User: How can a small helical binder grip a surface that mixes oily side chains with charges of both signs? The target is a PIN domain-containing protein from Cytophagales.

Target sequence: MSNNHRKIFIDSSILVEFEKQTKTDLLLHLMRREELDLFVNSTVLSEYTYYLLAIEGGKSPRSVKEDRNIRAILSQNNPEPFLSTFQIAPLQTEITATFLEMMSKYNLLPNDALILTDCKLNAINALASYDIKDFSQACKEEGILLISSLSDLTFD

Starting 67-residue minibinder: MRRSSRSRWSPTDIREFAAWLLARVARRIGNGPKSESTRKLIEEIIELLRENGDDEELIERFEALLR

Co-folded model of the target and the binder:
């Protein structure tokens, strides 16, 4: 990786596949590279924990909430040791114009646009995500390296 | 006060992450056949533990899952 790509934003698809143990090699490799700074934001935290409730609850998160099971799931499946390995991208004070432009320019749903907005405004020039179709055009045009496999990493 | 160039993990943080992962890997193995991706994950965590504190108790627990 060049110095331009020391900061890597981690999309929720990376966290979810790691949680499922279906794709783990990319994230673990990135986590072992101590020179890299790995970031998430509140959007990624929200998406991952929504998924966690569904998987561990065995039903929709809405149904988990209606059954009042959120506390039990989190106490038995506390993700804090996992999530604390990532830095939180600093919240910028003026995101609205950039966020809406990302949505309209790249036909992005709000959560994907929030992720790219934080990458751009925090000068994070790499995004790890398995959602290639959603991110490839925007990343190419915004100068963000999209990392979806170990083969996308260029350091020796 | 953290800087971007500091090490991501202290030995305590690695132990906590590995313990969290052990519980989740053990549940997955108990629910079905051990996949090649799960075996590779176990092997990589063992290596991580050996590089970062060498917690023999956790390493043995992961190694037992490979048997």
């Amino acid at each position: 990786m060049s110095n331009n790509h020391r900061k890597i934003f981690i999309d929720s698809s990376i966290l979810v596949e790691f949680e499922k143990q279906t794709k783990t090699d990319l994230l673990l490799h990135l986590m072992r590279r101590e020179e890299l700074d790995l970031f998430v934001n509140s959007t990624v935290l929200s998406e991952y924990t929504y998924y966690l409730l569904a998987i561990e609850g065995g039903k929709s998160p809405r149904s988990v909430k209606e059954d009042r099971n959120i506390r039990a799931i989190l106490s038995q499946n506390n993700p804090e040791p996992f999530l604390s390995t990532f830095q939180i991208a600093p919240l910028q004070t003026e995101i609205t114009a950039t966020f809406l432009e990302m949505m309209s320019k790249y036909n992005l749903l709000p959560n994907d646009a929030l992720i790219l907005t934080d990458c751009k405004l925090n000068a994070i020039n790499a995004l790890a995500s398995y959602d290639i179709k959603d991110f490839s055009q925007a990343c190419k045009e915004e100068g963000i390296l999209l990392i979806s496999s170990l083969s996308d990493l260029t350091f020796d | 006060m953290r800087r971007s160039s500091r090490s991501r993990w202290s030995p305590t943080d690695i132990r906590e992450f590995a313990a969290w992962l052990l519980a989740r890997v053990a549940r997955r193995i108990g629910n079905g056949p051990k996949s090649e991706s799960t075996r590779k994950l176990i092997e990589e965590i063992i290596e991580l533990l050996r590089e970062n504190g060498d917690d023999e108790e956790l390493i043995e627990r992961f190694e037992a899952l490979l048997r």

Reply: It has to cover the oily groups while leaving polar ones with partners or water. All structures here, and all gains or losses in binding, are computed rather than measured. Each trial changes the binder and is compared with the baseline, the best design so far.

User: Would R8P/D13A/W20F/V25Q tighten or loosen the predicted grip? Binder loop residue Arg8 hydrogen-bonds to the target backbone at Met31, Arg33 and Leu36. On helix 1, Trp20 bonds to target Asn78's backbone and lies against Pro81 and Phe82, Val25 grazes target Gln21, and Asp13 has no steady partner.

Reply: Loosen it greatly, with no reliable pose predicted. Proline and phenylalanine lack the side-chain donors for those bonds, though no single substitution can be blamed.

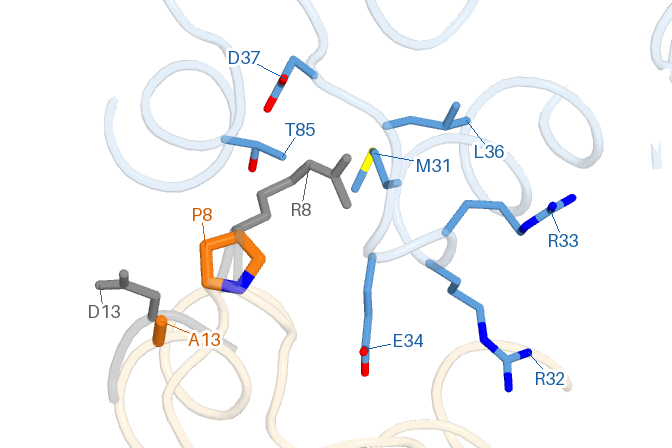
R8P and D13A near target Met31, Arg33 and Leu36, with old side chains gray, new ones orange and target residues blue. Dashes in these pictures mark polar contacts in a single prediction; some don't hold up in repeat predictions, and the text doesn't count them.

User: True or false: F17Y/W20D is predicted to bind less tightly than the baseline. Besides Trp20, it replaces Phe17, which nestles against target Phe18, Met31 and Phe82.

Reply: True, far less tightly, and its placement is uncertain. A hydroxyl and a carboxylate are probably costly to bury in this oily patch.

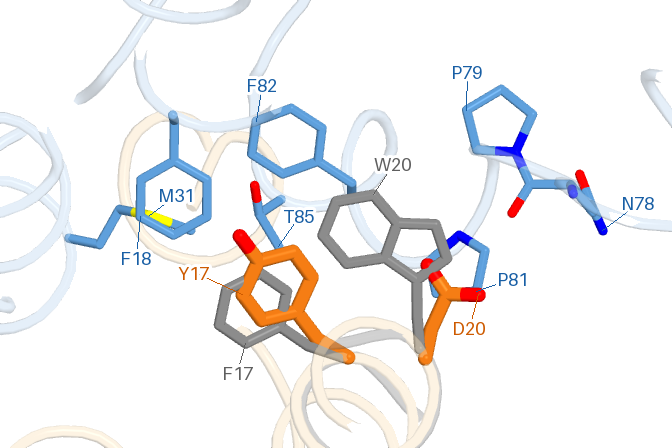
F17Y/W20D overlaid on the earlier pose, near target Phe18, Met31 and Phe82.

User: If we make R8D/F17S/R24E/E44R, do we lose predicted affinity? Alongside Arg8 and Phe17, this changes Arg24, salt-bridged to target Glu19 and Glu56, and helix 2's Glu44, resting on target Leu28.

Reply: Yes, it falls steeply, and no convincing complex emerges. Glu24 would face two acids, while Ser17 would leave a hydrophobic gap.

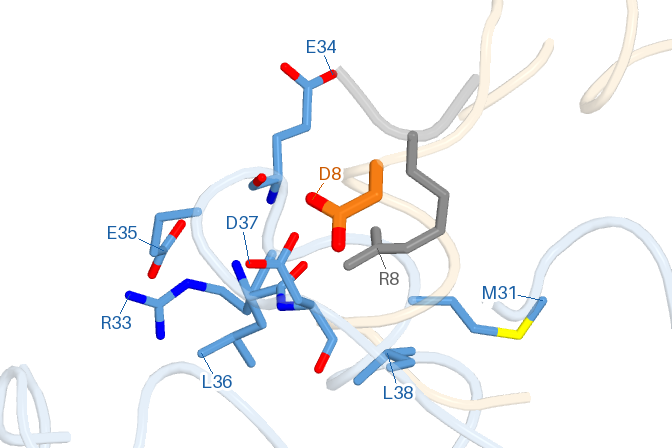
R8D overlaid on the earlier pose, near target Met31, Arg33 and Leu36.

User: What verdict would you give R8E/E16Y/V25T/R27N? Arg8 and Val25 change again; Glu16 skims target Pro81, and Arg27 pairs with target Glu56 and hydrogen-bonds to Asn77.

Reply: Very unfavourable; predicted binding drops, without a trustworthy pose. Plausibly, Glu8 cannot donate to backbone carbonyls and Asn27 gives up the salt bridge.

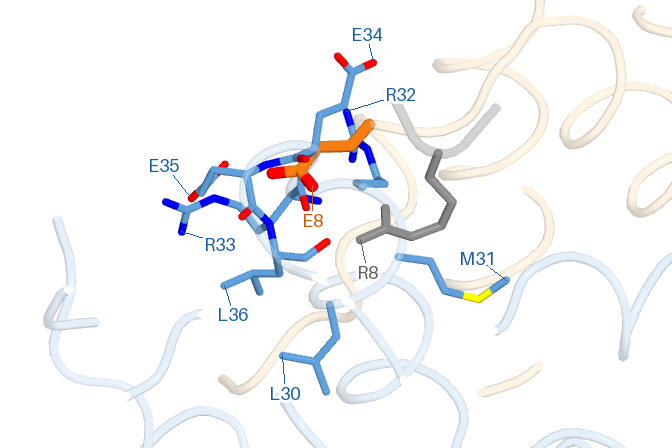
R8E overlaid on the earlier pose, near target Met31, Arg33 and Leu36.

User: Does S5E/W9S show enhanced predicted affinity? In the binder's loop, Ser5 has no lasting contact, while Trp9 covers target Met31 and Thr85.

Reply: No, diminished, with the pose unresolved. Serine is probably too small to replace the ring, although Glu5 may contribute.

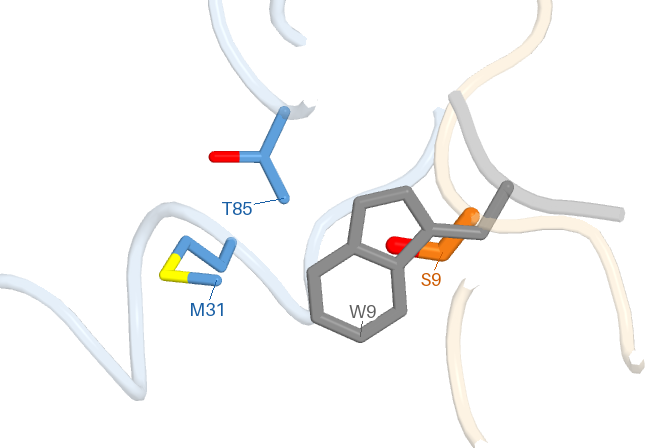
W9S beside target Met31 and Thr85.

User: How does L21M/L48F affect the modelled bound state? Leu21 brushes target Phe18, and Leu48, on helix 2, leans on target Arg32.

Reply: It is destabilised, and no dependable pose appears. Both substitutions stay hydrophobic, and the contacts do not explain the loss.

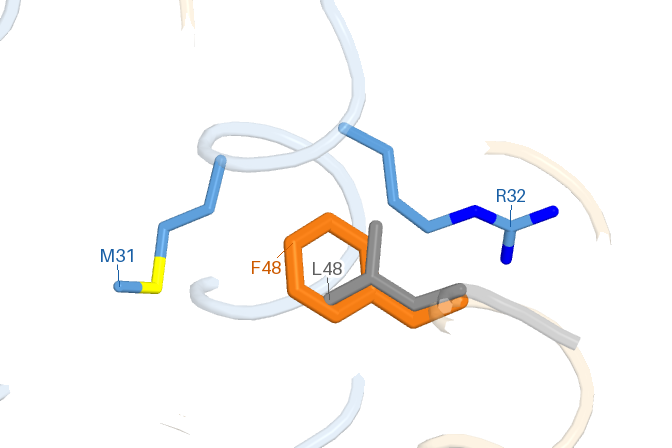
L48F beside target Met31 and Arg32.

User: Would R27K/E44N tighten or loosen the predicted grip? Arg27 engages target Glu56 and Asn77; Glu44 sits on target Leu28.

Reply: Tighten it greatly, making this the baseline. Lys27 and Asn44 keep the same partners. Binder Arg28 gains packing on target Lys20, while binder Arg24 loses packing on target Glu19 and a backbone bond to Gln21. These shifts do not readily explain so large a gain.

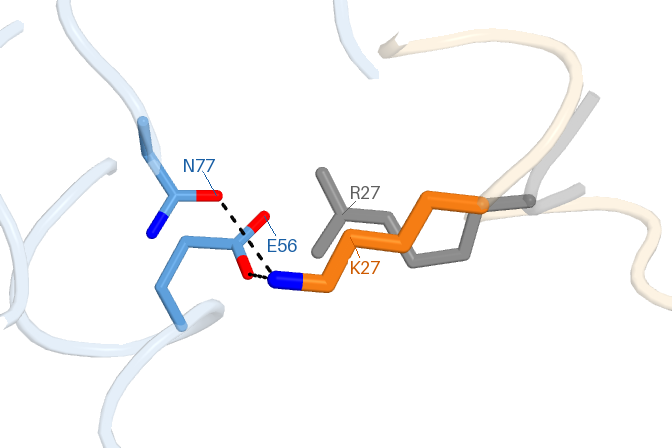
R27K beside target Glu56 and Asn77.

User: True or false: I29T/L41D is predicted to bind less tightly than this baseline. Ile29 just reaches target Gln21; helix 2's Leu41 presses against target Phe18 and Thr24.

Reply: True, by a wide margin, with no credible pose. Burying aspartate against an aromatic ring is a likely cause.

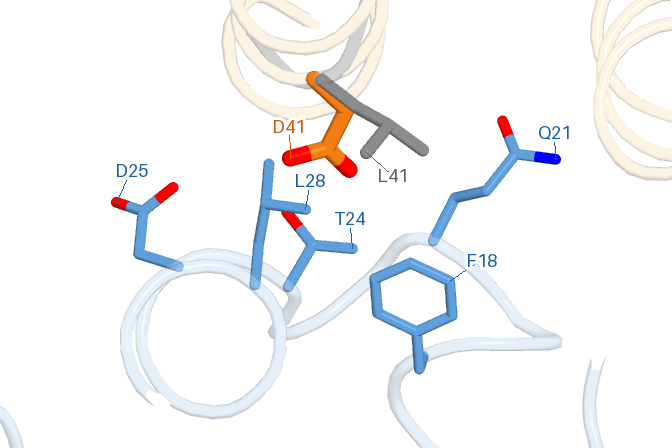
L41D overlaid on the earlier pose, near target Phe18, Gln21 and Thr24.

User: If we make S5Y/R6Y/F17H/R28Y, do we lose predicted affinity? Ser5 and Arg6 lack steady partners, Phe17 fills the oily patch, and Arg28 bonds to target Lys20's backbone and lies along Lys20 and Gln21.

Reply: Yes, heavily, and the pose is undetermined. Histidine may be too polar for the patch, and tyrosine may not reproduce Arg28's bond.

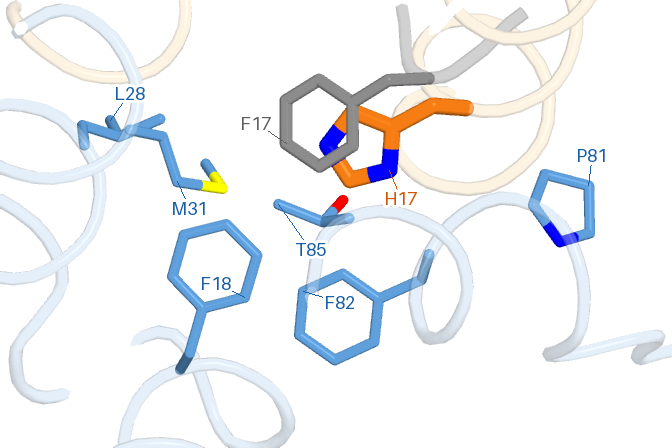
F17H among target Phe18, Met31 and Phe82.

User: What is the verdict on T12S/V25L/N44A/E51D? Thr12 has no regular contact, Val25 grazes target Gln21, Asn44 rests on target Leu28, and Glu51 pairs with target Arg32.

Reply: Unfavourable; predicted binding goes down. Leu25 packs against target Gln21 and Asp51 keeps the salt bridge, but Ala44 scarcely reaches target Leu28. Binder Leu21 also loses target Phe18, and binder Thr38 its bond to Gln21. Together these losses may outweigh the added packing.

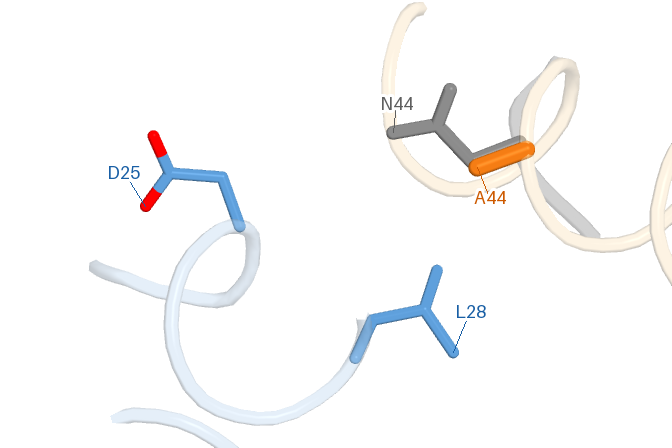
N44A beside target Asp25 and Leu28.

User: Does S5E/V25A/I29Y/I45L enhance predicted affinity? Ser5 is unengaged, Val25 and Ile29 skim target Gln21, and Ile45 contacts target Leu28.

Reply: No, it is sharply diminished, with no settled pose. These modest contacts explain little; the binder's own helix packing might be disturbed.

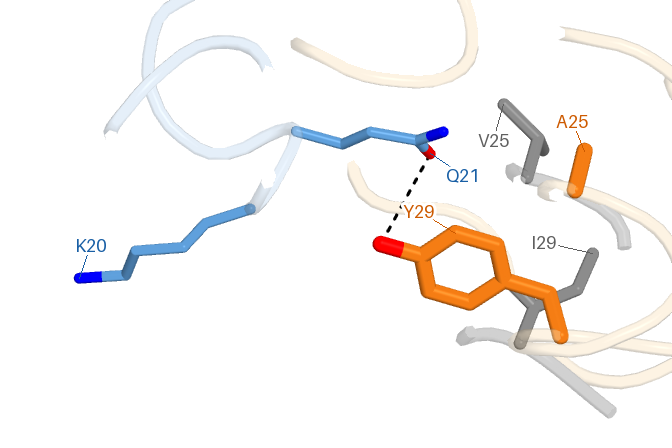
V25A and I29Y near target Lys20 and Gln21.

User: How would you characterise R6W/W20V/S37H/E51Q? Arg6 is unengaged, Trp20 covers target Pro81 and Phe82, Ser37 bonds to target Gln21's backbone, and Glu51 pairs with target Arg32.

Reply: The modelled bound state is strongly destabilised and its geometry uncertain. Losing the indole and a salt bridge could both matter, as could crowding by His37.

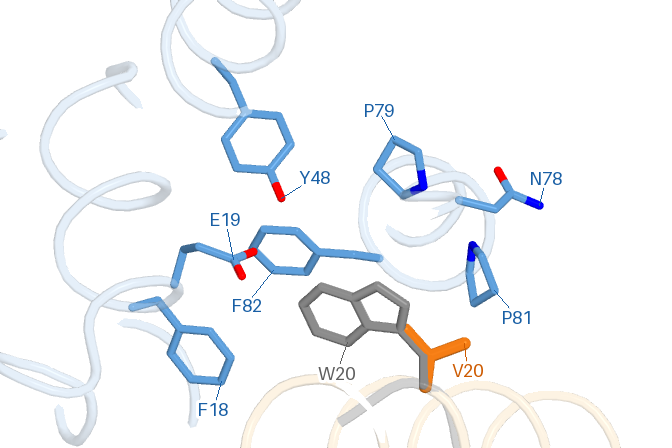
W20V overlaid on the earlier pose, near target Asn78, Pro81 and Phe82.

User: Would R6N/E16R/A23Q/L48F tighten or loosen the predicted grip? Arg6 and Ala23 have no steady partners, Glu16 skims target Pro81, and Leu48 leans on target Arg32.

Reply: Tighten it, so all four carry into the baseline. Arg16 forms a salt bridge with target Glu80 and packs on Pro81. Phe48 stays on target Arg32, Asn6 grazes target Glu34, and Gln23 remains free. Binder Trp9, Phe17 and Trp20 gain contacts, while Ile45 leaves target Leu28. Reversing a charge near an acid is an appealing explanation, but it is not isolated.

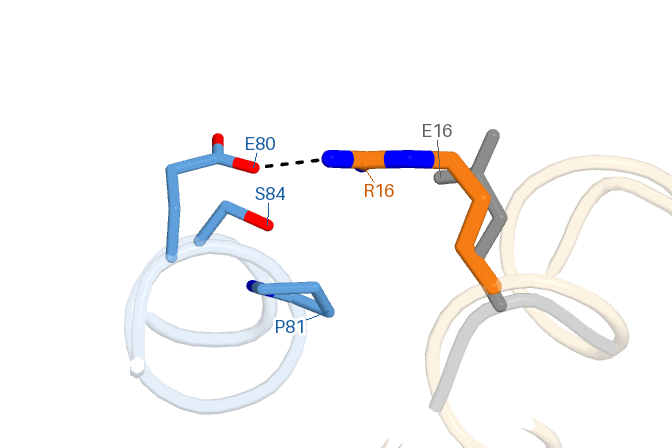
E16R beside target Glu80, Pro81 and Ser84.

User: True or false: R8P/W9F is predicted to bind less tightly. Arg8 now bonds to the target backbone at Leu30, Met31, Arg33 and Leu36; Trp9 bonds to target Met31's backbone and covers Met31 and Thr85.

Reply: False; predicted binding is roughly equal, and the baseline stays. Those bonds vanish, but Pro8 meets target Gln87 and Phe9 still covers Met31 and Thr85. Binder Arg3 picks up target Glu34, and binder Phe48 reaches Leu28. New packing apparently compensates, so Arg8 is replaceable in this setting.

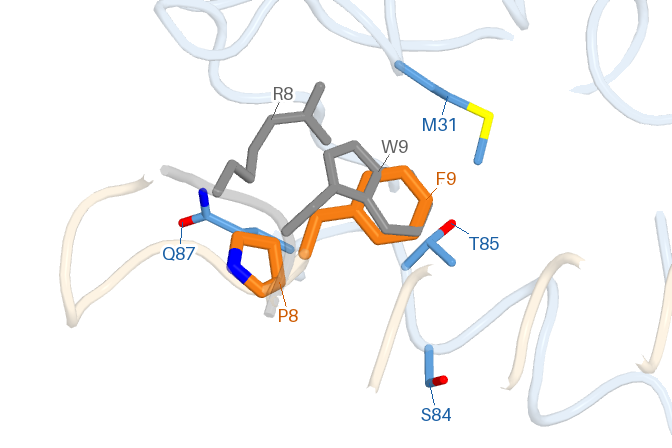
R8P/W9F near target Met31, Thr85 and Gln87, with the old binder overlaid on the new pose.

User: If we make R8Q/R16K/E47D/F48V, do we lose predicted affinity? Arg8 holds the target backbone, Arg16 pairs with target Glu80, and Glu47 and Phe48 flank target Arg32, the former through a salt bridge.

Reply: Yes, it falls. Gln8 has no steady contact, and Lys16 and Asp47 lose their salt bridges, though Val48 still touches target Arg32. Keeping the charge seems insufficient when reach or shape changes.

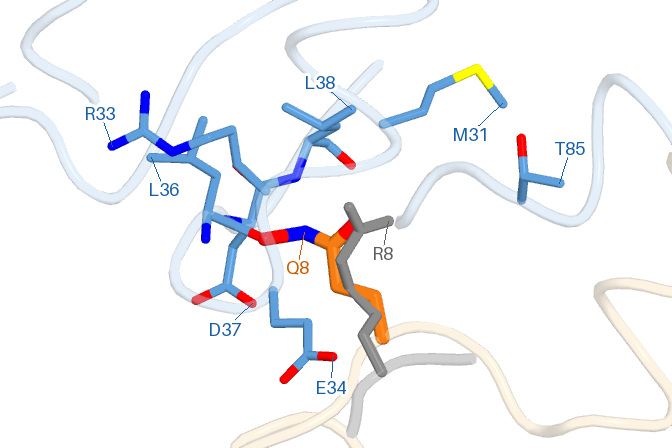
R8Q near target Met31, Arg33 and Leu36.

User: What verdict would you give N44E/F48I? Asn44 rests on target Leu28, and Phe48 on target Arg32.

Reply: Unfavourable; predicted binding declines. Both new residues touch Leu28 and Arg32, with Glu44 adding a salt bridge. However, binder Arg8 loses its bond to target Leu36, Ser37 its bond to target Thr22, and Phe17 its contact with target Thr85. Branched isoleucine may seat the helix differently.

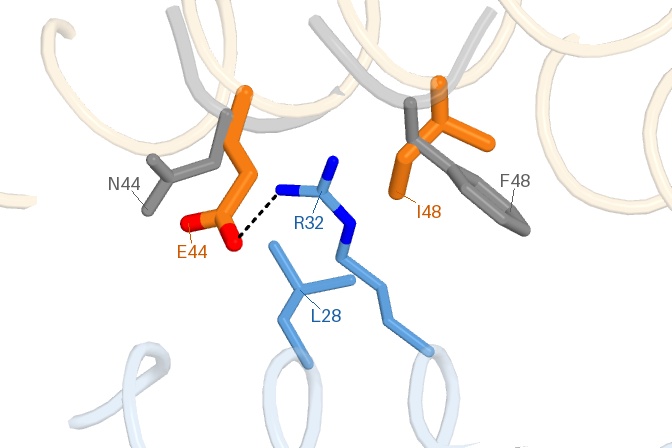
N44E/F48I beside target Leu28 and Arg32.

User: Does W20F/T38L enhance predicted affinity? Trp20 contacts target Phe18, Pro81 and Phe82 and bonds to Asn78's backbone; Thr38 hydrogen-bonds to target Gln21.

Reply: No, it is greatly diminished, with no reliable pose. Each substitution removes a hydrogen-bonding group, so either could be responsible.

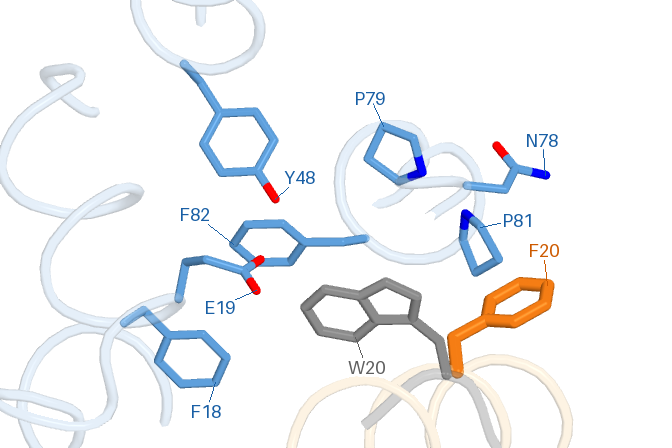
W20F overlaid on the earlier pose, near target Phe18, Asn78, Pro81 and Phe82.

User: How does W9F/R16E/V25Q/T38L affect the modelled bound state? Trp9 covers target Met31 and Thr85, Arg16 pairs with target Glu80, Val25 grazes target Gln21, and Thr38 bonds to it.

Reply: It is severely destabilised, leaving the pose unclear. Phe9 is tolerated alongside Pro8, so suspicion falls more on Glu16 facing an acid and on the changes around target Gln21.

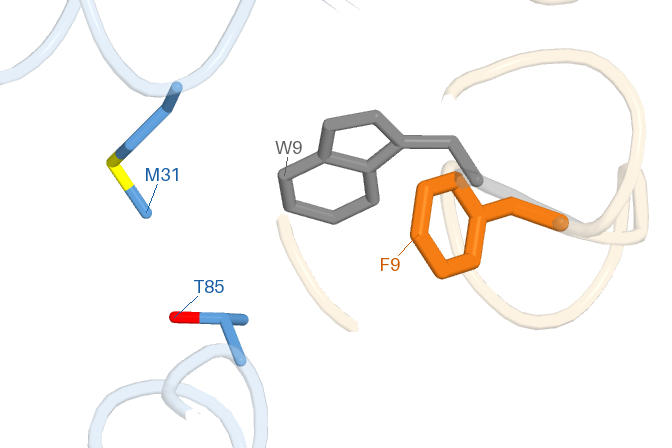
W9F overlaid on the earlier pose, beside target Met31 and Thr85.

User: Would N44E/N52R tighten or loosen the predicted grip? Asn44 sits on target Leu28, and Asn52 just reaches target Glu34.

Reply: Neither, likely, so the baseline stays. Glu44 pairs with target Arg32 and Arg52 with target Glu34; these salt bridges may only repay the cost of displacing water. The tolerance of Glu44 hints that F48I drives the N44E/F48I loss, though Arg52 could mask a penalty.

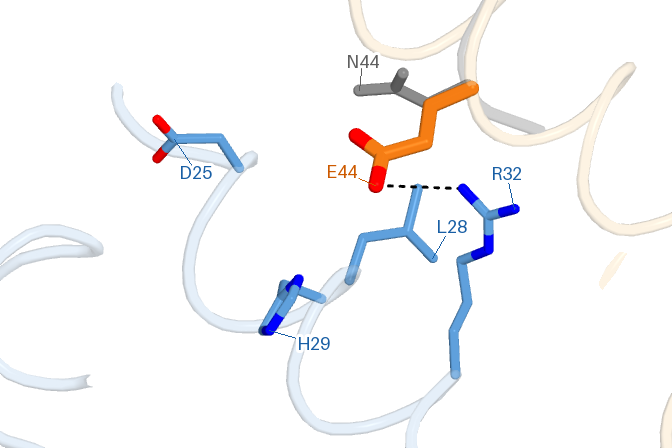
N44E near target Leu28 and Arg32.

User: Which design is best overall, and what does this target want?

Reply: The best carries R6N/E16R/A23Q/R27K/E44N/L48F and is predicted to bind far better than the start, with a confidently modelled interface.

Final sequence: MRRSSNSRWSPTDIRRFAAWLLQRVAKRIGNGPKSESTRKLIENIIEFLRENGDDEELIERFEALLR

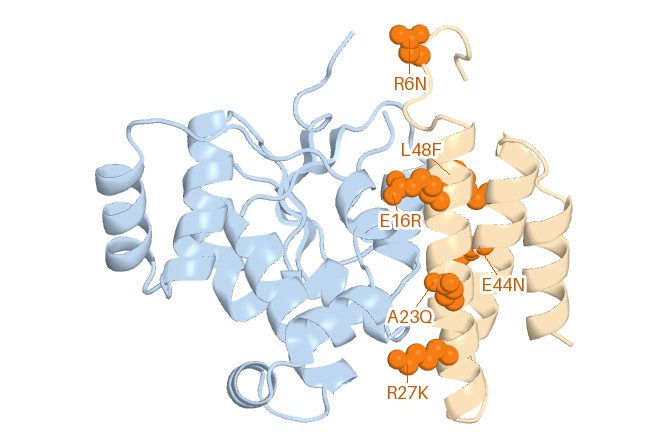
The final complex, with the target pale blue, the binder pale orange and side chains that differ from the start as orange spheres.

The predictions favor a hydrophobic centre, with binder Phe17, Trp20, Leu21 and Leu41 around target Phe18, and the two aromatics also covering Phe82. Trp20 additionally bonds to the target backbone. Binder position 9 suits an aromatic ring over target Met31, beside Arg8's backbone bonds, although Pro8 with Phe9 does comparably well.

Around that centre, they favor binder Arg16, Arg24 and Lys27 facing target Glu80, Glu19 and Glu56, and binder Glu47, Phe48 and Glu51 around target Arg32. Binder Arg28, Ser37 and Thr38 supply hydrogen bonds to the target's Lys20 to Thr22 stretch.

They disfavor small or polar replacements in the centre, acids facing acids, and shortened salt-bridge partners, and extra salt bridges need not help. Because every trial combines substitutions, these preferences for individual positions remain inferences.